Nanobody design against an MmcQ/YjbR family DNA-binding protein

The site on this target, an MmcQ/YjbR family DNA-binding protein from Weiservirinae, posed a problem of mixed chemistry. Its strands and loops placed leucines and aromatic rings among threonines and charged side chains, so a binder had to cover greasy surface without stranding polar groups away from water. All structures and binding outcomes here were computed rather than measured.

Target sequence: MSSFTANDRVAQTILDQIGVPTLMRLGAHKVTRYLDAVTFNVKLAMPGQSRGRIMLAKVTLTPADTYNVSIGYLQRKTLDWVSLTDAEGVYVDSMVEIFRRHAKLA

Starting nanobody sequence: QVQLQESGGGLVQAGGSLRLSCAASGITYDPDLLAWYRQTPGKQRERIAIILFRTTIMYVDSVKGRFTISRDDAKNTMYLQMNSLIPEDTAVYYCNLRITLGGKTQDFWGRGTQVTVSS

Here is the predicted structure of the unmutated complex.
Amino acid sequence: MSSFTANDRVAQTILDQIGVPTLMRLGAHKVTRYLDAVTFNVKLAMPGQSRGRIMLAKVTLTPADTYNVSIGYLQRKTLDWVSLTDAEGVYVDSMVEIFRRHAKLA
Amino acid sequence: QVQLQESGGGLVQAGGSLRLSCAASGITYDPDLLAWYRQTPGKQRERIAIILFRTTIMYVDSVKGRFTISRDDAKNTMYLQMNSLIPEDTAVYYCNLRITLGGKTQDFWGRGTQVTVSS
Repeated sequence: MSSFTANDRVAQTILDQIGVPTLMRLGAHKVTRYLDAVTFNVKLAMPGQSRGRIMLAKVTLTPADTYNVSIGYLQRKTLDWVSLTDAEGVYVDSMVEIFRRHAKLA
Repeated sequence: QVQLQESGGGLVQAGGSLRLSCAASGITYDPDLLAWYRQTPGKQRERIAIILFRTTIMYVDSVKGRFTISRDDAKNTMYLQMNSLIPEDTAVYYCNLRITLGGKTQDFWGRGTQVTVSS
């Protein structure tokens, strides 16, 4: 049994809030759970591009009971981070809508 | 306070191997990012290997297939296994950690270790 028991509540709540249908449309995989966050891969396209790519998402619950959402990818040649989304201090409805909006475009 | 100490550098013949270590002390939170960089004189420091969000491992093309980044959480140490070394790998190698706490990020760097690959 992994060490996820105490750490799972925040991560599982975030996944439940986004919802399985949305996560499935985004191709969510490689889910990793942290004390205050969850990370996972999704397949998304950059603005103006039709071809999707695997992106890395992190959703963090802050001490102020808001969320930080980072979505982006690493450039292959330089390993530099290219941000698709960088939302800080947003409430749950906005956090969920970030993913639902992307799932509509997938 | 977070401190990083690299070790394992040195002189090696082309075709040889080295394992670099980066021991971290003062760590109380799991880092978002663990990386190795290298720098040759007169050039900008280059990120060559990364572990992001525990599970995403990537390498620049020039080291892919020859270098392997890894971590040992019990020892708070990350490694760079460097195989099939070539003279172009000669550089100072730096380890880097990024920690996010309360929505704010901090980068920590080691002092570097010299790797010299002779032909």

Numbering ran sequentially along each chain, with no antibody scheme applied. At the start, the binder's Ile50, Leu52 and Met58 in CDR2 and framework Arg47 and Val60 covered a patch formed by target Leu74, Leu79 and Trp81. Binder Phe53 lay against target Thr39, Leu56 and Lys58, and binder Asp32 and Asp61 formed salt bridges with target Lys58 and Arg76, respectively. Each candidate was built on the best design so far, called the template.

The first candidate changed aspartate 32 to glycine in CDR1 and leucine 52 to proline in CDR2, and the complex was predicted to be far less stable. No reliable binding geometry emerged. Glycine removed the charge that had paired with target Lys58, while proline replaced the side chain resting on target Leu74 and Trp81 and restricted the backbone. Either could have been responsible, and neither was kept.

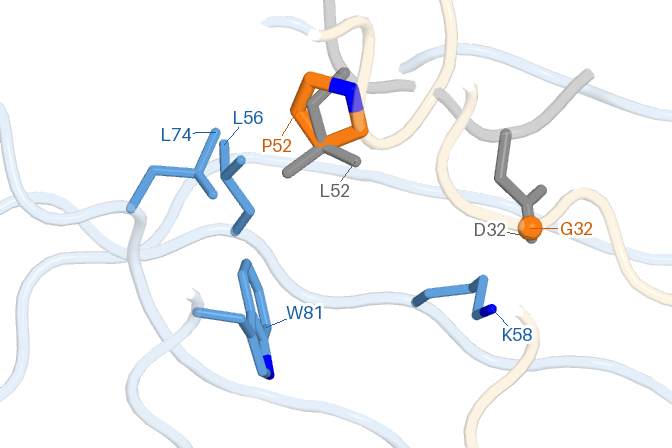
Leucine 52 to proline and aspartate 32 to glycine beside target Leu56, Lys58, Leu74 and Trp81, with old side chains gray, new ones orange and target residues blue. The close-ups each come from a single predicted structure, whose polar contacts are dashed; some don't hold up in repeat predictions, and the text doesn't count them.

A binder bearing leucine 52 to phenylalanine, phenylalanine 53 to asparagine and arginine 54 to lysine was predicted to stick better than the template. Phe52 kept target Leu74 and Trp81 and also reached Leu56. Asn53 held on to target Thr39 but gave up Leu56 and Lys58, and its backbone hydrogen bond moved from target Tyr34 to Thr32. Lys54 retained target Thr32 but lost Tyr34, which binder Asp32 now touched. The ring at 52 may have made up for the one removed at 53, though no change was isolated. This became the template.

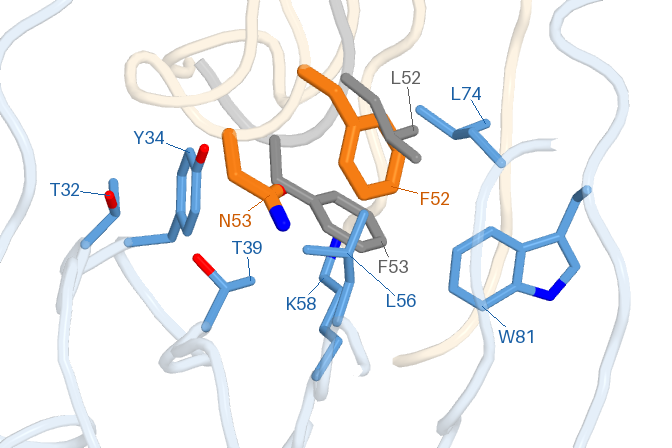
Phenylalanine 53 to asparagine and leucine 52 to phenylalanine, with target Thr32, Tyr34, Thr39, Leu56, Lys58, Leu74 and Trp81.

Changing methionine 58 to glutamine in CDR2 was a probable impairment to predicted binding. Methionine had rested on target Leu74 and Leu79, whereas glutamine only grazed them. The two are similar in length, which suggested that the polar amide was a poor partner for the leucines. Binder Asn53 also rearranged, gaining hydrogen bonds to target Tyr34 and Thr39, but the template kept Met58.

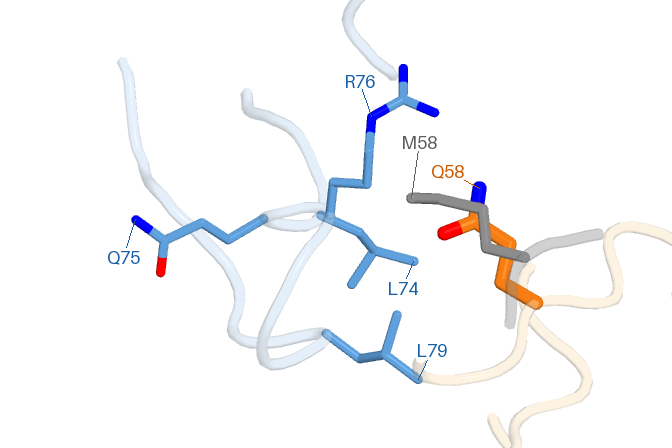
Methionine 58 to glutamine, with target Leu74, Gln75, Arg76 and Leu79.

Following isoleucine 27 to aspartate, phenylalanine 52 to methionine and lysine 54 to phenylalanine, the binder was expected to bind far less tightly. The model could not place it with confidence. Ile27 in CDR1 had made no steady contact, but Phe52 had covered target Leu56, Leu74 and Trp81, and Lys54 had lain on target Thr32. Disturbing CDR2 was a plausible but unproven cause, and the candidate was dropped.

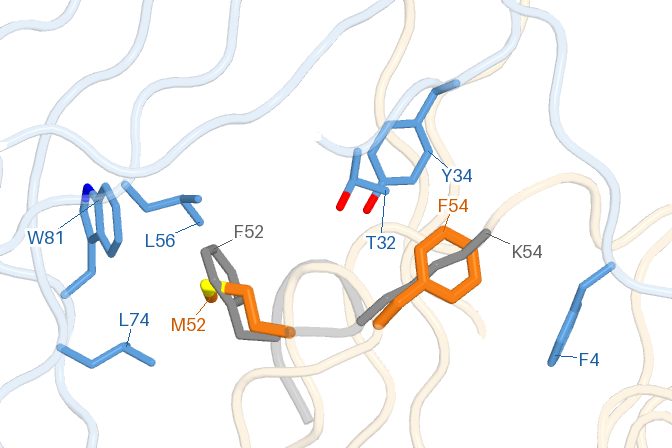
Phenylalanine 52 to methionine and lysine 54 to phenylalanine, with target Phe4, Thr32, Tyr34, Leu56, Leu74 and Trp81.

With tyrosine 29 to valine, proline 31 to glycine and asparagine 53 to histidine, the modelled binding was far looser. Again no dependable pose was found. In the template, Tyr29 had leaned on target Leu35, Pro31 had brushed Tyr34, and Asn53 had engaged Thr32 and Thr39. Exchanging a rigid proline for glycine may have loosened CDR1, but the effects could not be separated. The template stood.

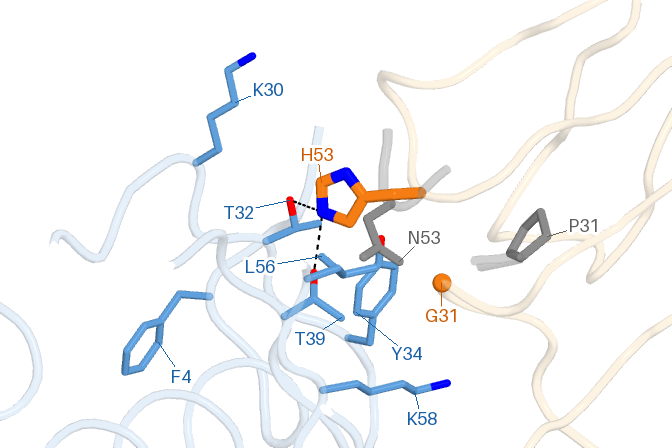
Asparagine 53 to histidine and proline 31 to glycine, with target Phe4, Lys30, Thr32, Tyr34, Thr39, Leu56 and Lys58.

For tyrosine 29 to isoleucine, phenylalanine 52 to tyrosine and asparagine 53 to valine, the prediction was much worse binding. This candidate also lacked a credible pose and was set aside. It removed the ring that had touched target Leu35, added a hydroxyl to the one covering target Leu56, Leu74 and Trp81, and put a branched residue where Asn53 had met target Thr32 and Thr39. Burying that hydroxyl could have been costly, though it was never tested alone.

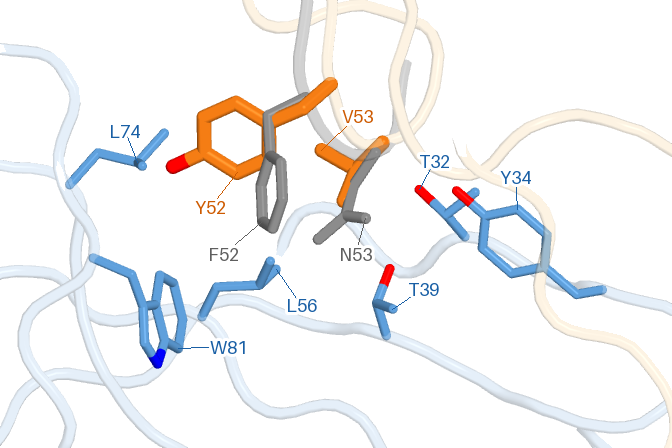
Asparagine 53 to valine and phenylalanine 52 to tyrosine, with target Thr32, Tyr34, Thr39, Leu56, Leu74 and Trp81.

Once the binder acquired isoleucine 27 to glutamine, the complex was predicted to be more stable. Neither residue touched the target steadily. Elsewhere, binder Asn53 traded its backbone bond to target Thr32 for hydrogen bonds to Tyr34 and Thr39 and packing on Leu56. The same rearrangement had accompanied the unfavorable Gln58, however, so the contacts did not explain the gain. Gln27 was carried forward.

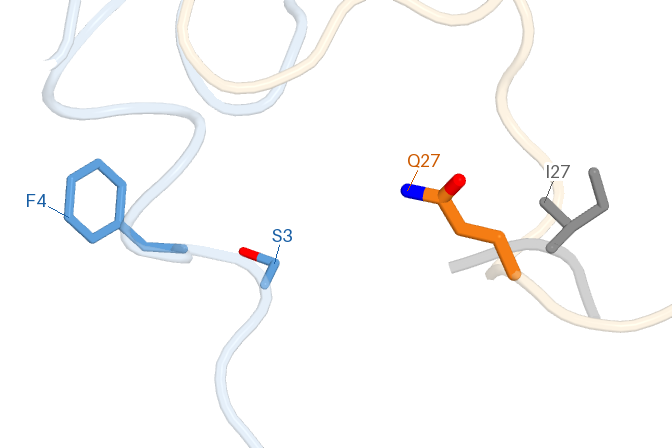
Isoleucine 27 to glutamine, with target Ser3 and Phe4.

The candidate bearing aspartate 32 to glutamate, phenylalanine 52 to leucine and lysine 54 to arginine was expected to stick better than the template. Glu32 preserved the salt bridge to target Lys58 and added packing against both that lysine and Tyr34, plausibly through its extra methylene. The other changes restored starting residues and shed contacts: Leu52 packed only on target Leu56, and Arg54 kept Thr32 without the lysine's packing on Tyr34 or its hydrogen bond to the Arg33 backbone. Glutamate was thus an attractive explanation, but was not isolated. All three changes entered the template.

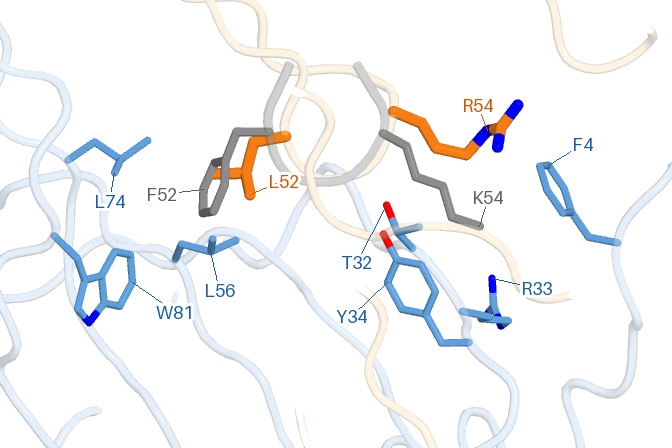
Lysine 54 to arginine and phenylalanine 52 to leucine, with target Phe4, Thr32, Arg33, Tyr34, Leu56, Leu74 and Trp81.

Combining isoleucine 50 to arginine with arginine 54 to tyrosine was predicted to impair binding severely. The candidate had no trustworthy pose and was discarded. Ile50 had sat on target Leu79, where a long, charged side chain would probably be hard to bury. The loss of Arg54 from target Thr32 may also have contributed.

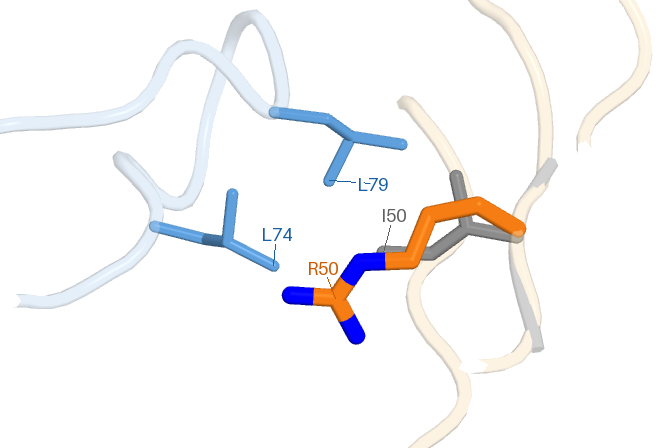
Isoleucine 50 to arginine, with the variant laid onto the earlier design's pose beside target Leu74 and Leu79.

After glycine 103 to valine in CDR3, the binder was expected to bind far less tightly. Glycine had skimmed target Asp36, Asn68 and the stretch from Thr60 to Pro63. Valine packed on target Thr62 and Pro63, while binder Val60 lost contact with target Thr78. Since this change came alone, it suggested that the loop needed glycine's small size or backbone freedom more than added packing. Gly103 stayed.

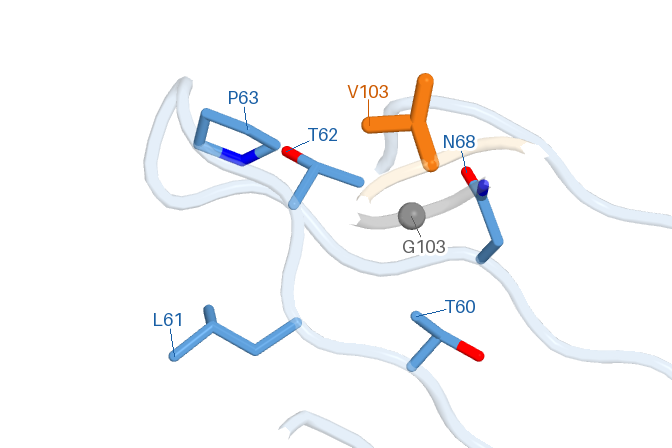
Glycine 103 to valine, with target Thr60, Leu61, Thr62, Pro63 and Asn68.

With asparagine 53 to histidine, threonine 56 to methionine and tyrosine 59 to phenylalanine, all in CDR2, computed binding was much looser. His53 kept the asparagine's hydrogen bonds to target Thr32 and Tyr34 and its packing on Thr39, and added packing on Tyr34. Met56 reached target Leu56, whereas threonine had only brushed Lys30, and position 59 remained marginal to target Arg76 and Leu79. These contacts did not account for the drop, and the template was unchanged.

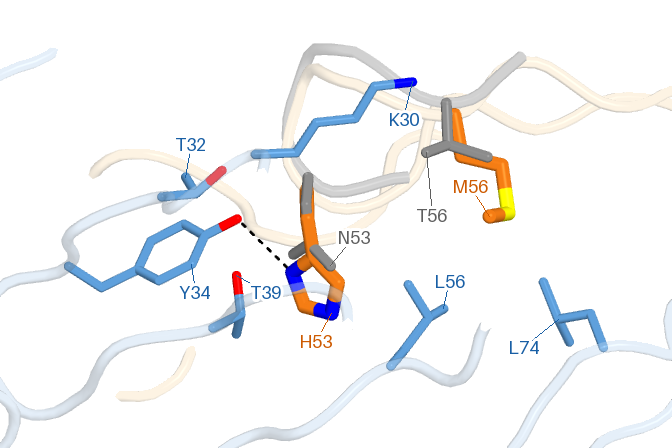
Asparagine 53 to histidine and threonine 56 to methionine, with target Lys30, Thr32, Tyr34, Thr39, Leu56 and Leu74.

The forecast for asparagine 53 to glycine, threonine 100 to tyrosine and glycine 102 to aspartate was far worse binding. No convincing complex formed, and none of the changes was kept. Asn53 had engaged target Thr32, Tyr34 and Thr39. In CDR3, Thr100 had hydrogen bonded to target Lys58, and the Gly102 backbone to target Asp36. Tyrosine may have crowded the lysine, and the new aspartate may have repelled Asp36.

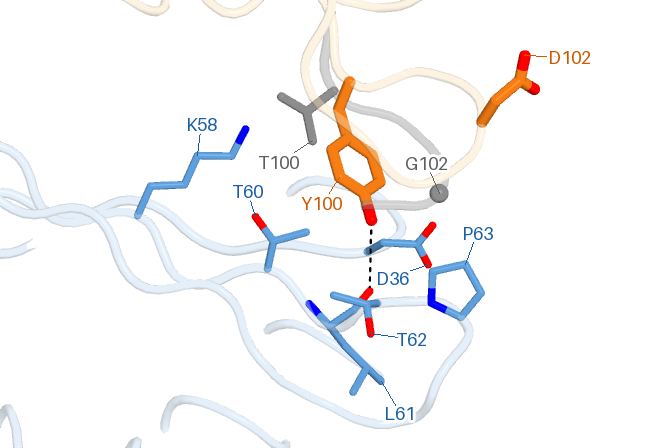
Threonine 100 to tyrosine and glycine 102 to aspartate, with target Asp36, Lys58, Thr60, Leu61, Thr62 and Pro63.

When the binder took on threonine 28 to glutamate, tyrosine 59 to glycine and glycine 103 to alanine, the modelled complex was far less stable. Position 28 only grazed target Phe4 before and after, as position 59 did target Arg76 and Leu79. Ala103 packed on target Thr62, echoing the valine and fitting the idea that a side chain was unwelcome there. Losing Tyr59 could also have weakened the binder's own structure. The candidate was dropped.

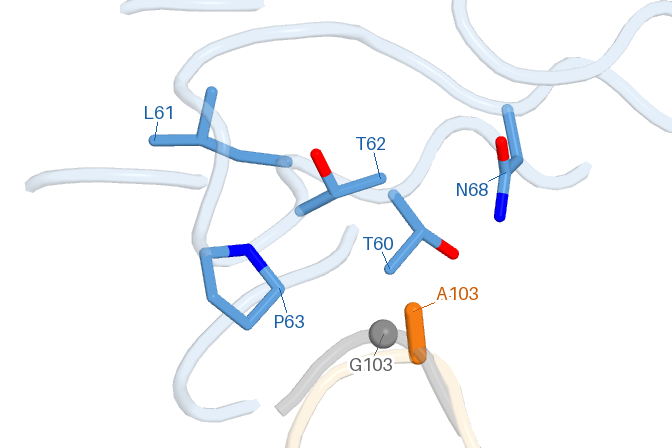
Glycine 103 to alanine, with target Thr60, Leu61, Thr62, Pro63 and Asn68.

A binder carrying threonine 56 to glutamine, threonine 100 to serine and threonine 105 to serine was predicted to stick worse than the template. Gln56 settled against target Lys30, which threonine had scarcely reached. Ser100 lost the threonine's hydrogen bond and packing on target Lys58, while Ser105, a previously marginal CDR3 position, took up a hydrogen bond to that lysine. The exchange may have been an unequal one, but no single change could be blamed, and the template remained.

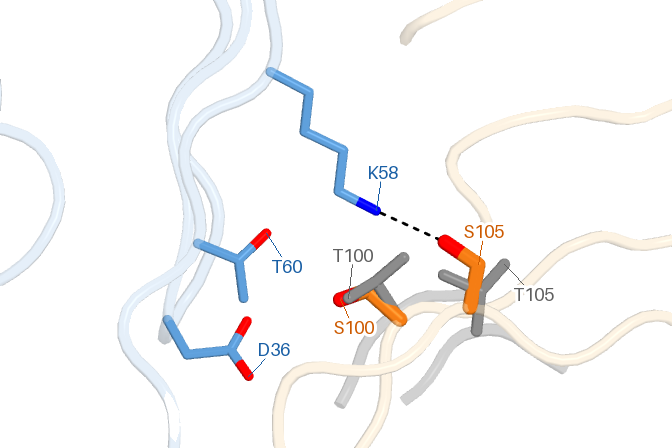
Threonine 100 to serine and threonine 105 to serine, with target Asp36, Lys58 and Thr60.

Pairing asparagine 53 to phenylalanine with threonine 100 to serine was a probable improvement in predicted binding. The restored Phe53 lost the hydrogen bond to target Tyr34 but kept the backbone bond to Thr32 and spread across Thr39, Leu56 and Lys58. Ser100 this time retained the hydrogen bond to target Lys58, though not the packing. Binder Leu52 gained target Trp81, and binder Thr56 gained target Leu56. Fuller hydrophobic coverage was a reasonable explanation, although serine's share was unknown. Both changes joined the template.

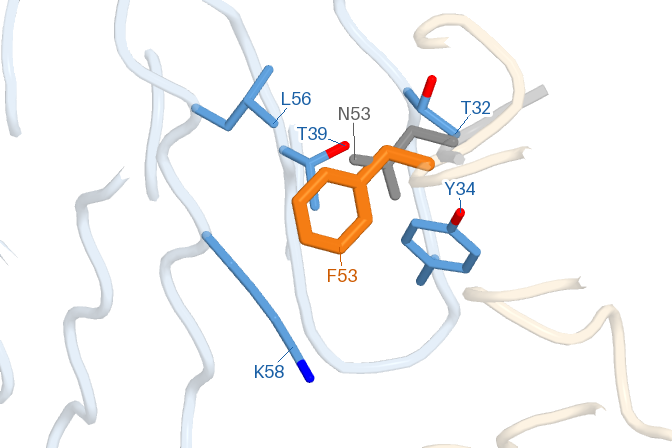
Asparagine 53 to phenylalanine, with target Thr32, Tyr34, Thr39, Leu56 and Lys58.

Following phenylalanine 53 to aspartate, the binder was predicted to bind far less tightly. Aspartate hydrogen bonded to target Tyr34 and Thr39 but abandoned Leu56 and Lys58, forming no salt bridge with the lysine. Binder Ile50 and Leu52 also let go of target Leu74, and Leu52 lost Trp81. The ring therefore appeared to support its neighbors' packing. Since neutral asparagine had served in earlier templates, burying a charge may have added to the cost. Phe53 was retained.

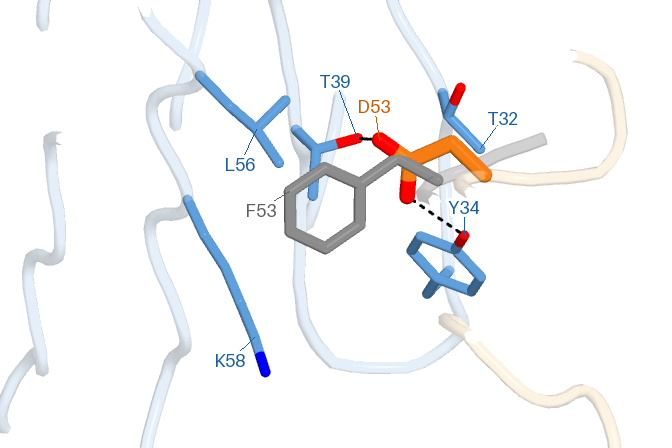
Phenylalanine 53 to aspartate, with target Thr32, Tyr34, Thr39, Leu56 and Lys58.

The best design overall was the template with Phe53 and Ser100, which had a confidently modelled interface and was predicted to bind far better than the start. CDR2 had returned to its original sequence, leaving isoleucine 27 to glutamine, aspartate 32 to glutamate and threonine 100 to serine as the net changes.

Final nanobody sequence: QVQLQESGGGLVQAGGSLRLSCAASGQTYDPELLAWYRQTPGKQRERIAIILFRTTIMYVDSVKGRFTISRDDAKNTMYLQMNSLIPEDTAVYYCNLRISLGGKTQDFWGRGTQVTVSS

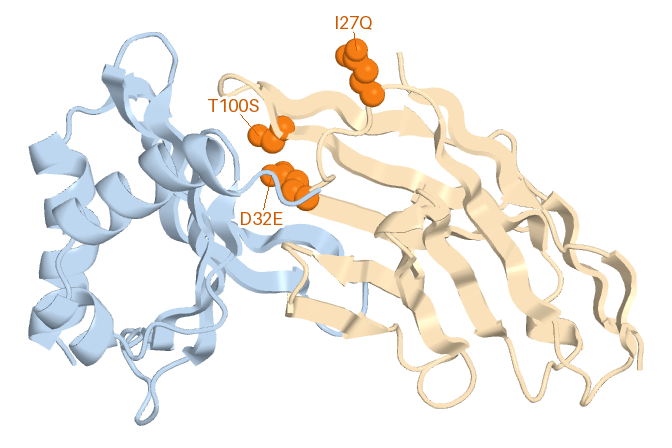
The whole final complex, with the target pale blue, the binder pale orange and side chains that differ from the start as orange spheres.

Taken together, the predictions favored a hydrophobic CDR2 face, with binder Ile50, Leu52 and Met58 over target Leu56, Leu74, Leu79 and Trp81, and Phe53 across target Thr39, Leu56 and Lys58. Around it, the favored design paired target Lys58 with an acid at binder position 32 and a small hydroxyl at 100, rested Arg54 on target Thr32, and kept framework Arg47 and Asp61 against target Leu79 and Arg76. Glycines at 102 and 103 offered backbone hydrogen bonds to target Asp36, and glutamine was preferred to isoleucine at 27 for unclear reasons. The clearest things to avoid, each tested alone, were a polar amide at 58, an acid at 53 and a bulky residue at 103, even where they brought new contacts.